Interviewer: The target is a NirD/YgiW/YdeI family stress tolerance protein from Pseudomonadota. Its sequence: MKQILAGAALTLIASGAIAAEPAGGFRGPDSLRLVTVAEAGQLGDDTAVKLQGHIVKALGDEKYEFRDETGTITVEIEREKWNGVEATPDTLVEIQGEIDKDWYRSGVEVEVDGVRLVQ
The starting nanobody, numbered, like the target, sequentially along its chain: QVQLVESGGGLVQAGGSLRLSCAASGFTISDATPHWYRQAPGKEREWVAAITAKRGTTHYADSVKGRFTISRDNAKNTVYLQMNSLKPEDTAVYYCNVKLFLSRTDILEYWGQGTQVTVSS

This is the structural model for those sequences.
Amino acid sequence: MKQILAGAALTLIASGAIAAEPAGGFRGPDSLRLVTVAEAGQLGDDTAVKLQGHIVKALGDEKYEFRDETGTITVEIEREKWNGVEATPDTLVEIQGEIDKDWYRSGVEVEVDGVRLVQ
Amino acid sequence: QVQLVESGGGLVQAGGSLRLSCAASGFTISDATPHWYRQAPGKEREWVAAITAKRGTTHYADSVKGRFTISRDNAKNTVYLQMNSLKPEDTAVYYCNVKLFLSRTDILEYWGQGTQVTVSS
Repeated sequence: MKQILAGAALTLIASGAIAAEPAGGFRGPDSLRLVTVAEAGQLGDDTAVKLQGHIVKALGDEKYEFRDETGTITVEIEREKWNGVEATPDTLVEIQGEIDKDWYRSGVEVEVDGVRLVQ
Repeated sequence: QVQLVESGGGLVQAGGSLRLSCAASGFTISDATPHWYRQAPGKEREWVAAITAKRGTTHYADSVKGRFTISRDNAKNTVYLQMNSLKPEDTAVYYCNVKLFLSRTDILEYWGQGTQVTVSS
């Protein structure tokens, strides 16, 4: 049984900079820290980050398994945050967003504000 | 059949050094991505370091960067963590963890039993 990755993405919204920008169409360079999946797991809640890797599995409820060379992490990507990107498990992407930790679950997730292809 | 066995823990004075070993059996360590984690009493397990398959690129938690070095010896099927300039805050049980990527969508994960490191002030 094959899973088809949801690659449809809407307008990228830059986030995680100073005072989180909840709306607005800024797209461009940022100073977000590029981290590995393993490094993301040690960061505090709401830390703004970028990761490069592959979206390898849909988990339902707009959640996906994201993988890089160090491991896997759950990411949440709302339909509009895909920014028109179509991805398969073979597609290298960069995601940007914020670390999401909650008291009721183990593990760290990333709330994704945007997806782009890595060239 | 797969086993990870840590060794090398112990009591050490602050400022000292210790080398942890993680001997792997049942798979080839160079095909996997080893990690070290640690857990202090009453705290969540935290990631410490990783070394990637093949190229051997190393990654470190901010709290240990510059003091700890992860390495591997493929001939001995063993992963190491060299810990220098140890601090009381490094006191924890250290766990070897290995991620084996079978495919782009399948990963196996193995844990060792842990080895205690105690750093006295």
Structures and binding effects alike are computed here, the effects from a structure prediction model's scoring of the interface, and nothing has been measured. Would swapping the parent sequence for a design with S to P at position 103 and R to K at position 104 improve our hit against the target?

Designer: No, a setback is predicted, so the parent sequence stays. Both residues sit in CDR3, and each makes a backbone hydrogen bond to the target's R67. R104 does more: its side chain hydrogen-bonds to the backbone of P89, packs against P89 and D90, and forms a salt bridge with D90. The model can't place the mutated residues reliably. Lysine keeps the positive charge but has fewer hydrogen-bonding groups than arginine, which may be part of the loss. The two mutations came together, so neither can be blamed alone.

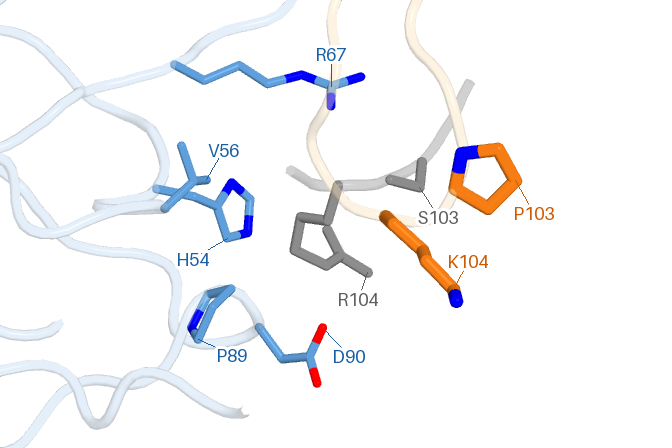
S to P at 103 and R to K at 104 (old side chains gray, new ones orange), laid onto the parent pose near target residues R67, P89 and D90 (blue). Dashes in these pictures mark polar contacts in a single prediction; the text counts only contacts that most of the models share.

Interviewer: True or false: compared with the parent sequence, F to L at position 101 changes binding to the target very little.

Designer: False; binding is predicted to deteriorate, and by a large margin. The parent sequence is kept. F101, in CDR3, packs against the target's R67 and G71. With leucine, the model no longer gives a pose to trust, so I can't say what the new side chain would touch. Leucine is also hydrophobic, but it is smaller and has no aromatic ring. The likely inference is that this spot needs the broad, flat face of phenylalanine.

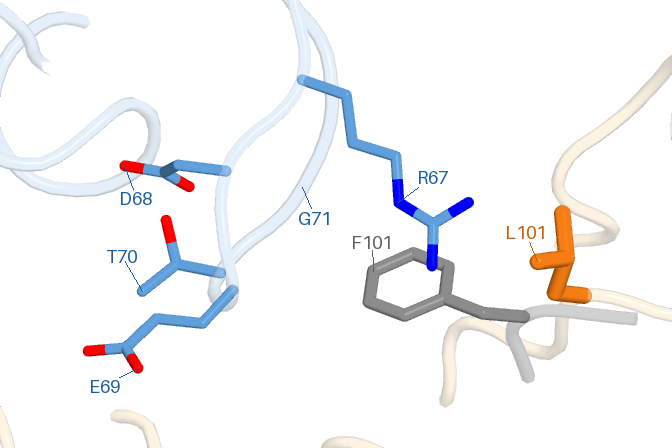
F to L at 101, laid onto the parent pose, with target residues R67, E69 and G71 among those drawn.

Interviewer: Would you expect a design with H to D at position 59 and T to L at position 105 to loosen this binder's hold on the target?

Designer: Yes, it loosens greatly in the prediction, and the parent sequence remains. H59, in CDR2, packs on the target's T36 and T70 and hydrogen-bonds to E69. T105, in CDR3, packs on V56 and P89. Neither replacement is placed with confidence. Aspartate would bring a negative charge towards the negative E69, so repulsion is a reasonable suspicion. The leucine changed at the same time, though, and this design can't divide the damage between them.

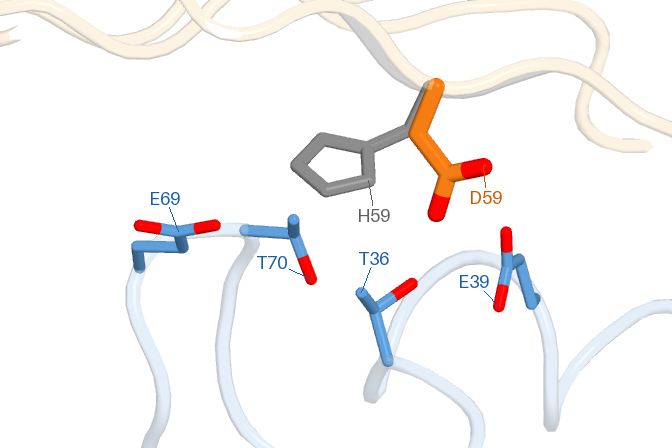
H to D at 59, laid onto the parent pose, with target residues T36, E39, E69 and T70.

Interviewer: I would be grateful to learn whether a design with T to R at position 57 and F to L at position 101 is expected to keep, gain or lose binding to the target.

Designer: It is likely to lose binding, and heavily, so the parent sequence stays. T57, in CDR2, only grazes the target's E69, while F101 packs on R67 and G71. The pose is again too uncertain to read new contacts from. On paper, a positive arginine could suit the negative E69. But F to L at 101 is predicted to be very costly by itself, and that probably accounts for much of this result. Whatever the arginine contributes, it doesn't rescue the design.

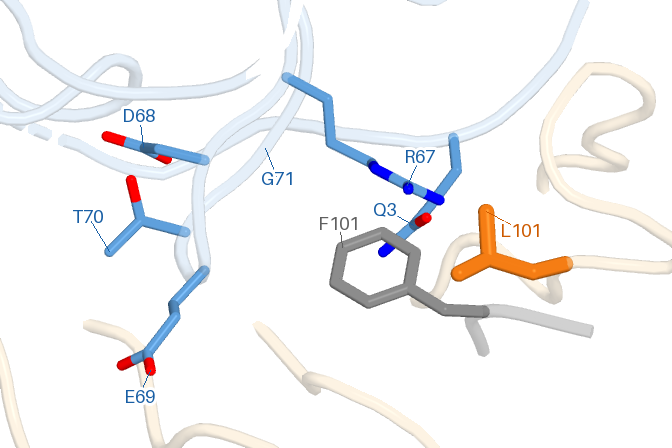
F to L at 101, from the design that also carries T to R at 57, with target residues R67, E69 and G71 among those drawn.

Interviewer: Would swapping the parent sequence for the H to G variant at position 35 improve our hit against the target?

Designer: No, it's a large predicted setback, and the parent sequence stands. H35 lies in CDR1. Its side chain hydrogen-bonds to the backbone of the target's T70 and also packs on that residue. Glycine has no side chain, so it can do neither job. Losing both contacts at once is the probable reason, and the model doesn't settle on a dependable pose without them.

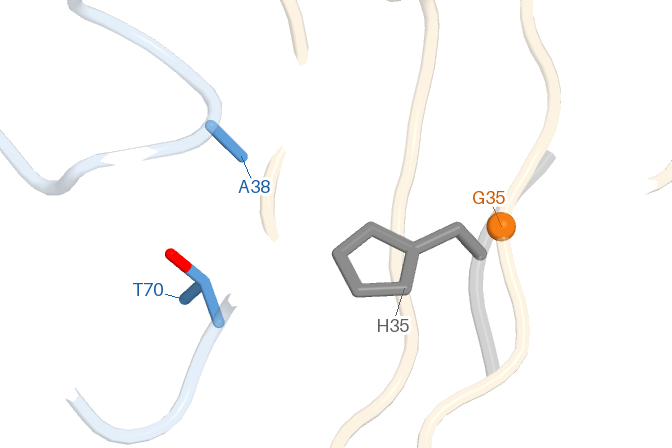
H to G at 35, with target residues A38 and T70.

Interviewer: True or false: compared with the parent sequence, I to V at position 29 together with D to E at position 106 changes binding to the target very little.

Designer: False; binding is predicted to improve, and this design becomes the new parent sequence. The contacts don't explain why. Residue 29, in CDR1, has no steady contact with the target before or after. Residue 106, in CDR3, just brushes the target's R67 both as aspartate and as glutamate. Both mutations are conservative: one trims a hydrophobic side chain, and the other lengthens an acidic one while keeping its charge. Which of them helps, or whether both do, is unresolved.

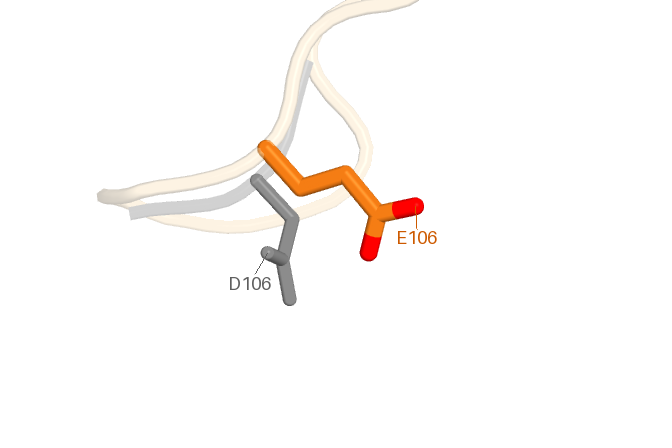
D to E at 106, with no target residue close enough to be drawn.

Interviewer: Would you expect L to D at position 108 to loosen this binder's hold on the target?

Designer: No, the hold is predicted to be about unchanged, so the mutation isn't carried forward. Position 108 is near the end of CDR3 and has no steady contact with the target, either as leucine or as aspartate. Going from hydrophobic to negatively charged is a drastic swap, yet it seems to matter little here, presumably because the side chain doesn't meet the target.

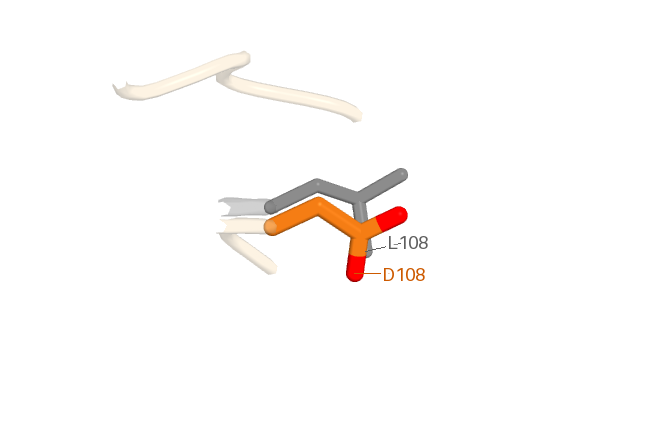
L to D at 108, the old binder laid onto the new pose, with no target residue close enough to be drawn.

Interviewer: I would be grateful to learn whether the T to E variant at position 105 is expected to keep, gain or lose binding to the target.

Designer: It is likely to lose binding, so the parent sequence is retained. In the current parent pose, T105 in CDR3 lightly touches the target's V56 and R67. Glutamate packs on V56 instead, so more contact doesn't mean better predicted binding. Glutamate is bulkier than threonine, and this spot may have little room to spare. The earlier design with leucine at 105 would fit that reading, though it also carried a mutation at 59.

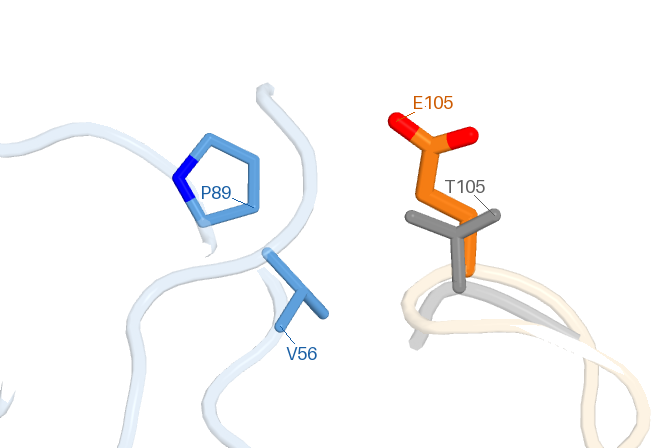
T to E at 105, with target residues V56 and P89.

Interviewer: Would swapping the parent sequence for a design with T to P at position 52 and R to K at position 104 improve our hit against the target?

Designer: No, a severe setback is predicted, and the parent sequence holds. T52, in CDR2, packs on the target's E69. R104 now packs on V56, P89 and D90, keeps its salt bridge with D90, and makes a backbone hydrogen bond to R67. The model offers no trustworthy placement for either new residue. Proline lacks threonine's polar hydroxyl, which may suit the charged E69 less well. Lysine at 104 has again arrived with a partner, so its own cost stays unknown.

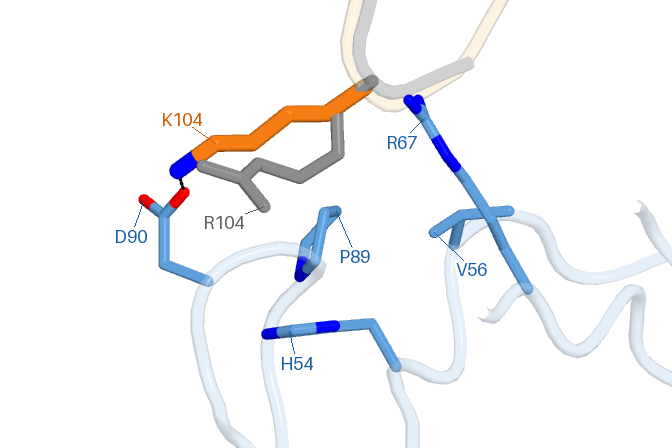
R to K at 104, from the design that also carries T to P at 52, with target residues V56, R67, P89 and D90 among those drawn.

Interviewer: True or false: compared with the parent sequence, I to S at position 107 changes binding to the target very little.

Designer: True, according to the prediction, and the parent sequence is left as it was. I107, in CDR3, packs on the target's T72. The smaller, polar serine only skims E65, R67 and T72. Elsewhere, the binder's T33 now packs on T70, and its E106 forms a salt bridge with the target's K57. Those gains may offset the weaker contact at 107.

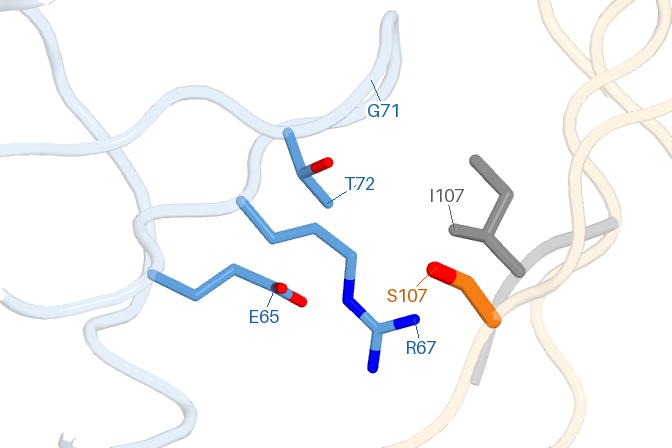
I to S at 107, with target residues E65, R67, G71 and T72.

Interviewer: Would you expect a design with T to P at position 33 and R to K at position 104 to loosen this binder's hold on the target?

Designer: Yes, it loosens badly in the prediction, so the parent sequence is unchanged. The side chain of T33, in CDR1, hydrogen-bonds to the backbone of the target's E69. Proline has no hydroxyl and can't replace that bond, which is a likely part of the loss. R104 has its salt bridge with D90 and its packing at stake as well. Neither new residue gets a reliable pose, and the shares of blame can't be separated.

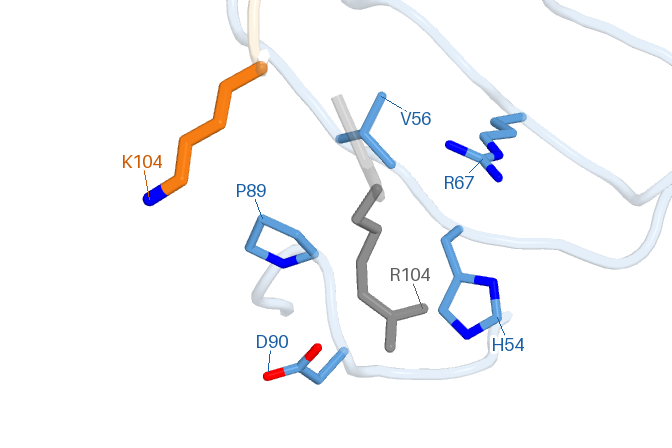
R to K at 104, from the design that also carries T to P at 33, laid onto the parent pose, with target residues R67, P89 and D90 among those drawn.

Interviewer: I would be grateful to learn whether the L to P variant at position 102 is expected to keep, gain or lose binding to the target.

Designer: It is likely to gain binding, and it becomes the new parent sequence. Residue 102 sits in CDR3 between F101 and S103, but has no steady contact with the target as leucine or as proline. What changes is nearby: the binder's E106 gains a backbone hydrogen bond to the target's R67. That new bond may explain the improvement, which would make the effect of this mutation indirect.

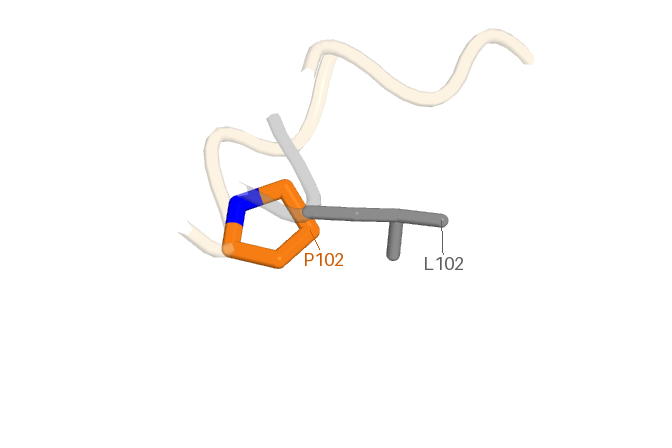
L to P at 102, with no target residue close enough to be drawn.

Interviewer: Would swapping the parent sequence for the K to Q variant at position 99 improve our hit against the target?

Designer: No, a large setback is predicted, and the parent sequence remains. K99, at the start of CDR3, packs on the target's G71. Glutamine is polar too, but shorter and uncharged, and the model loses confidence in the pose. Either difference could be responsible. The one listed contact, with a glycine, doesn't show why the cost is so high.

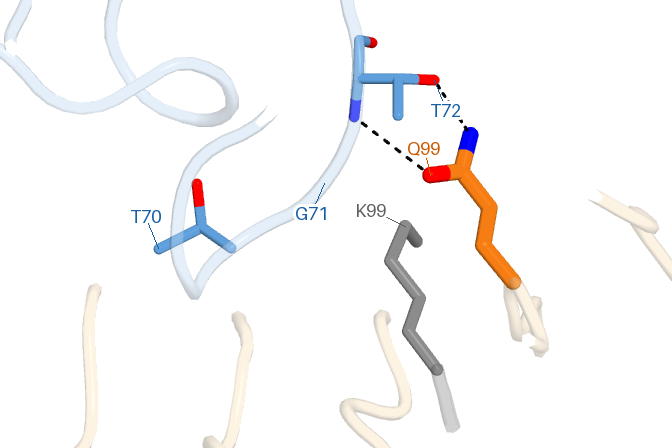
K to Q at 99, with target residues T70, G71 and T72.

Interviewer: True or false: compared with the parent sequence, K to N at position 99 together with I to Q at position 107 changes binding to the target very little.

Designer: False; binding is predicted to deteriorate sharply, and the parent sequence stays. K99 packs on the target's G71, and I107 on G71 and T72. Neither replacement is confidently placed. Asparagine, like glutamine, is shorter than lysine and uncharged, so position 99 is the likelier culprit, especially as serine at 107 made little difference. Still, glutamine at 107 was never tried alone.

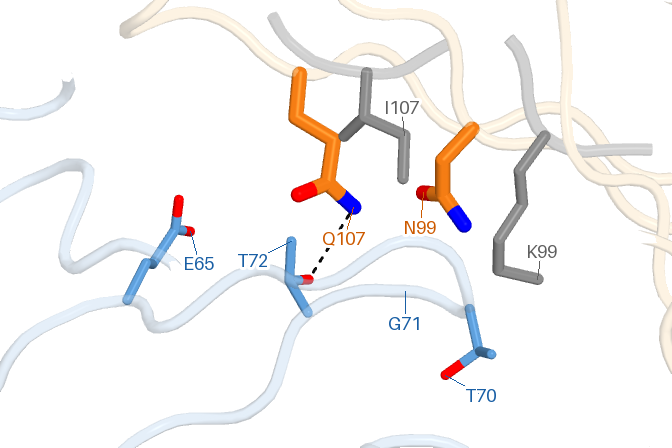
K to N at 99 and I to Q at 107, with target residues E65, T70, G71 and T72.

Interviewer: Would you expect D to E at position 31 to loosen this binder's hold on the target?

Designer: No, the hold is predicted to stay about the same, and the mutation isn't adopted. D31, in CDR1, has no steady contact with the target, and neither does the glutamate. The charge is kept and the side chain merely grows a little, so a neutral result is unsurprising.

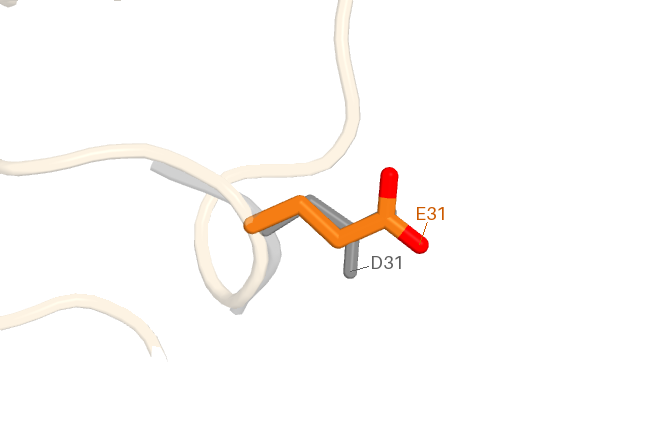
D to E at 31, with no target residue close enough to be drawn.

Interviewer: I would be grateful to learn whether the P to S variant at position 34 is expected to keep, gain or lose binding to the target.

Designer: It is likely to gain binding, and it replaces the parent sequence. The contacts don't explain this. Position 34 lies in CDR1 between T33 and H35, which both hold the target, yet it has no steady contact of its own as proline or as serine. The binder's I107 even loses its packing on the target's T72.

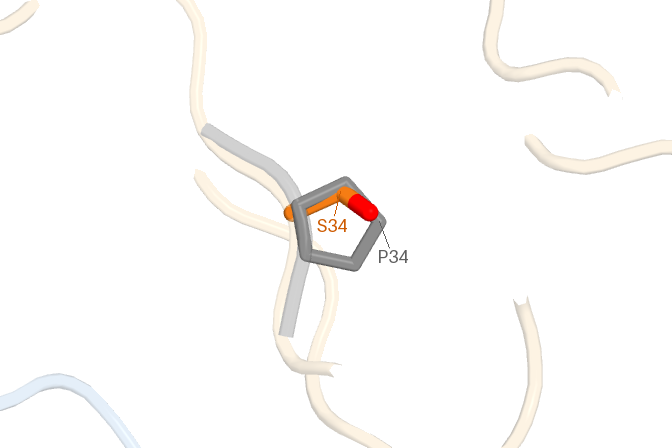
P to S at 34, the old binder laid onto the new pose, with no target residue close enough to be drawn.

Interviewer: Which design is the overall best, then?

Designer: This last one, which carries I29V, P34S, L102P and D106E. It is predicted to bind far better than the starting nanobody, though its modelled interface is only moderately confident. Its sequence: QVQLVESGGGLVQAGGSLRLSCAASGFTVSDATSHWYRQAPGKEREWVAAITAKRGTTHYADSVKGRFTISRDNAKNTVYLQMNSLKPEDTAVYYCNVKLFPSRTEILEYWGQGTQVTVSS

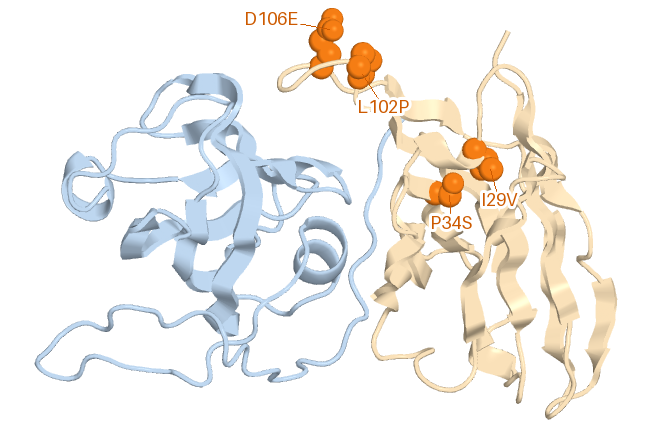
The whole final complex, with the target pale blue, the binder pale orange, and the side chains that differ from the start shown as orange spheres.

Interviewer: What does this target want from a binder?

Designer: The predictions favor a binder that grips the target's stretch from R67 to T72 and reaches over to P89 and D90. In CDR1, they favor a small hydroxyl side chain at 33 and histidine at 35, both bonding to the target's backbone. In CDR3, they favor an aromatic ring at 101 and lysine at 99. The losses at 35, 99 and 101 each appear with a single mutation, so those lessons are the firmest.

Arginine at 104 looks valuable for its salt bridge with D90, but lysine there was only tried alongside other mutations. The same doubt covers proline at 33 and 52, proline at 103, and aspartate at 59 near E69. At 105, threonine is favored over glutamate, and bulk is best avoided. The framework contacts, W47 on A38, E39 and Q42 and D62 with R33, were never tested by mutation. K65 sits near R33 with the same charge, a possible weak point that is also untested.

Positions without steady contact behave differently. Changes at 31 and 108 do little, while those at 102 and 34 are predicted to help. So the predictions favor keeping the contact residues intact and looking for gains beside them.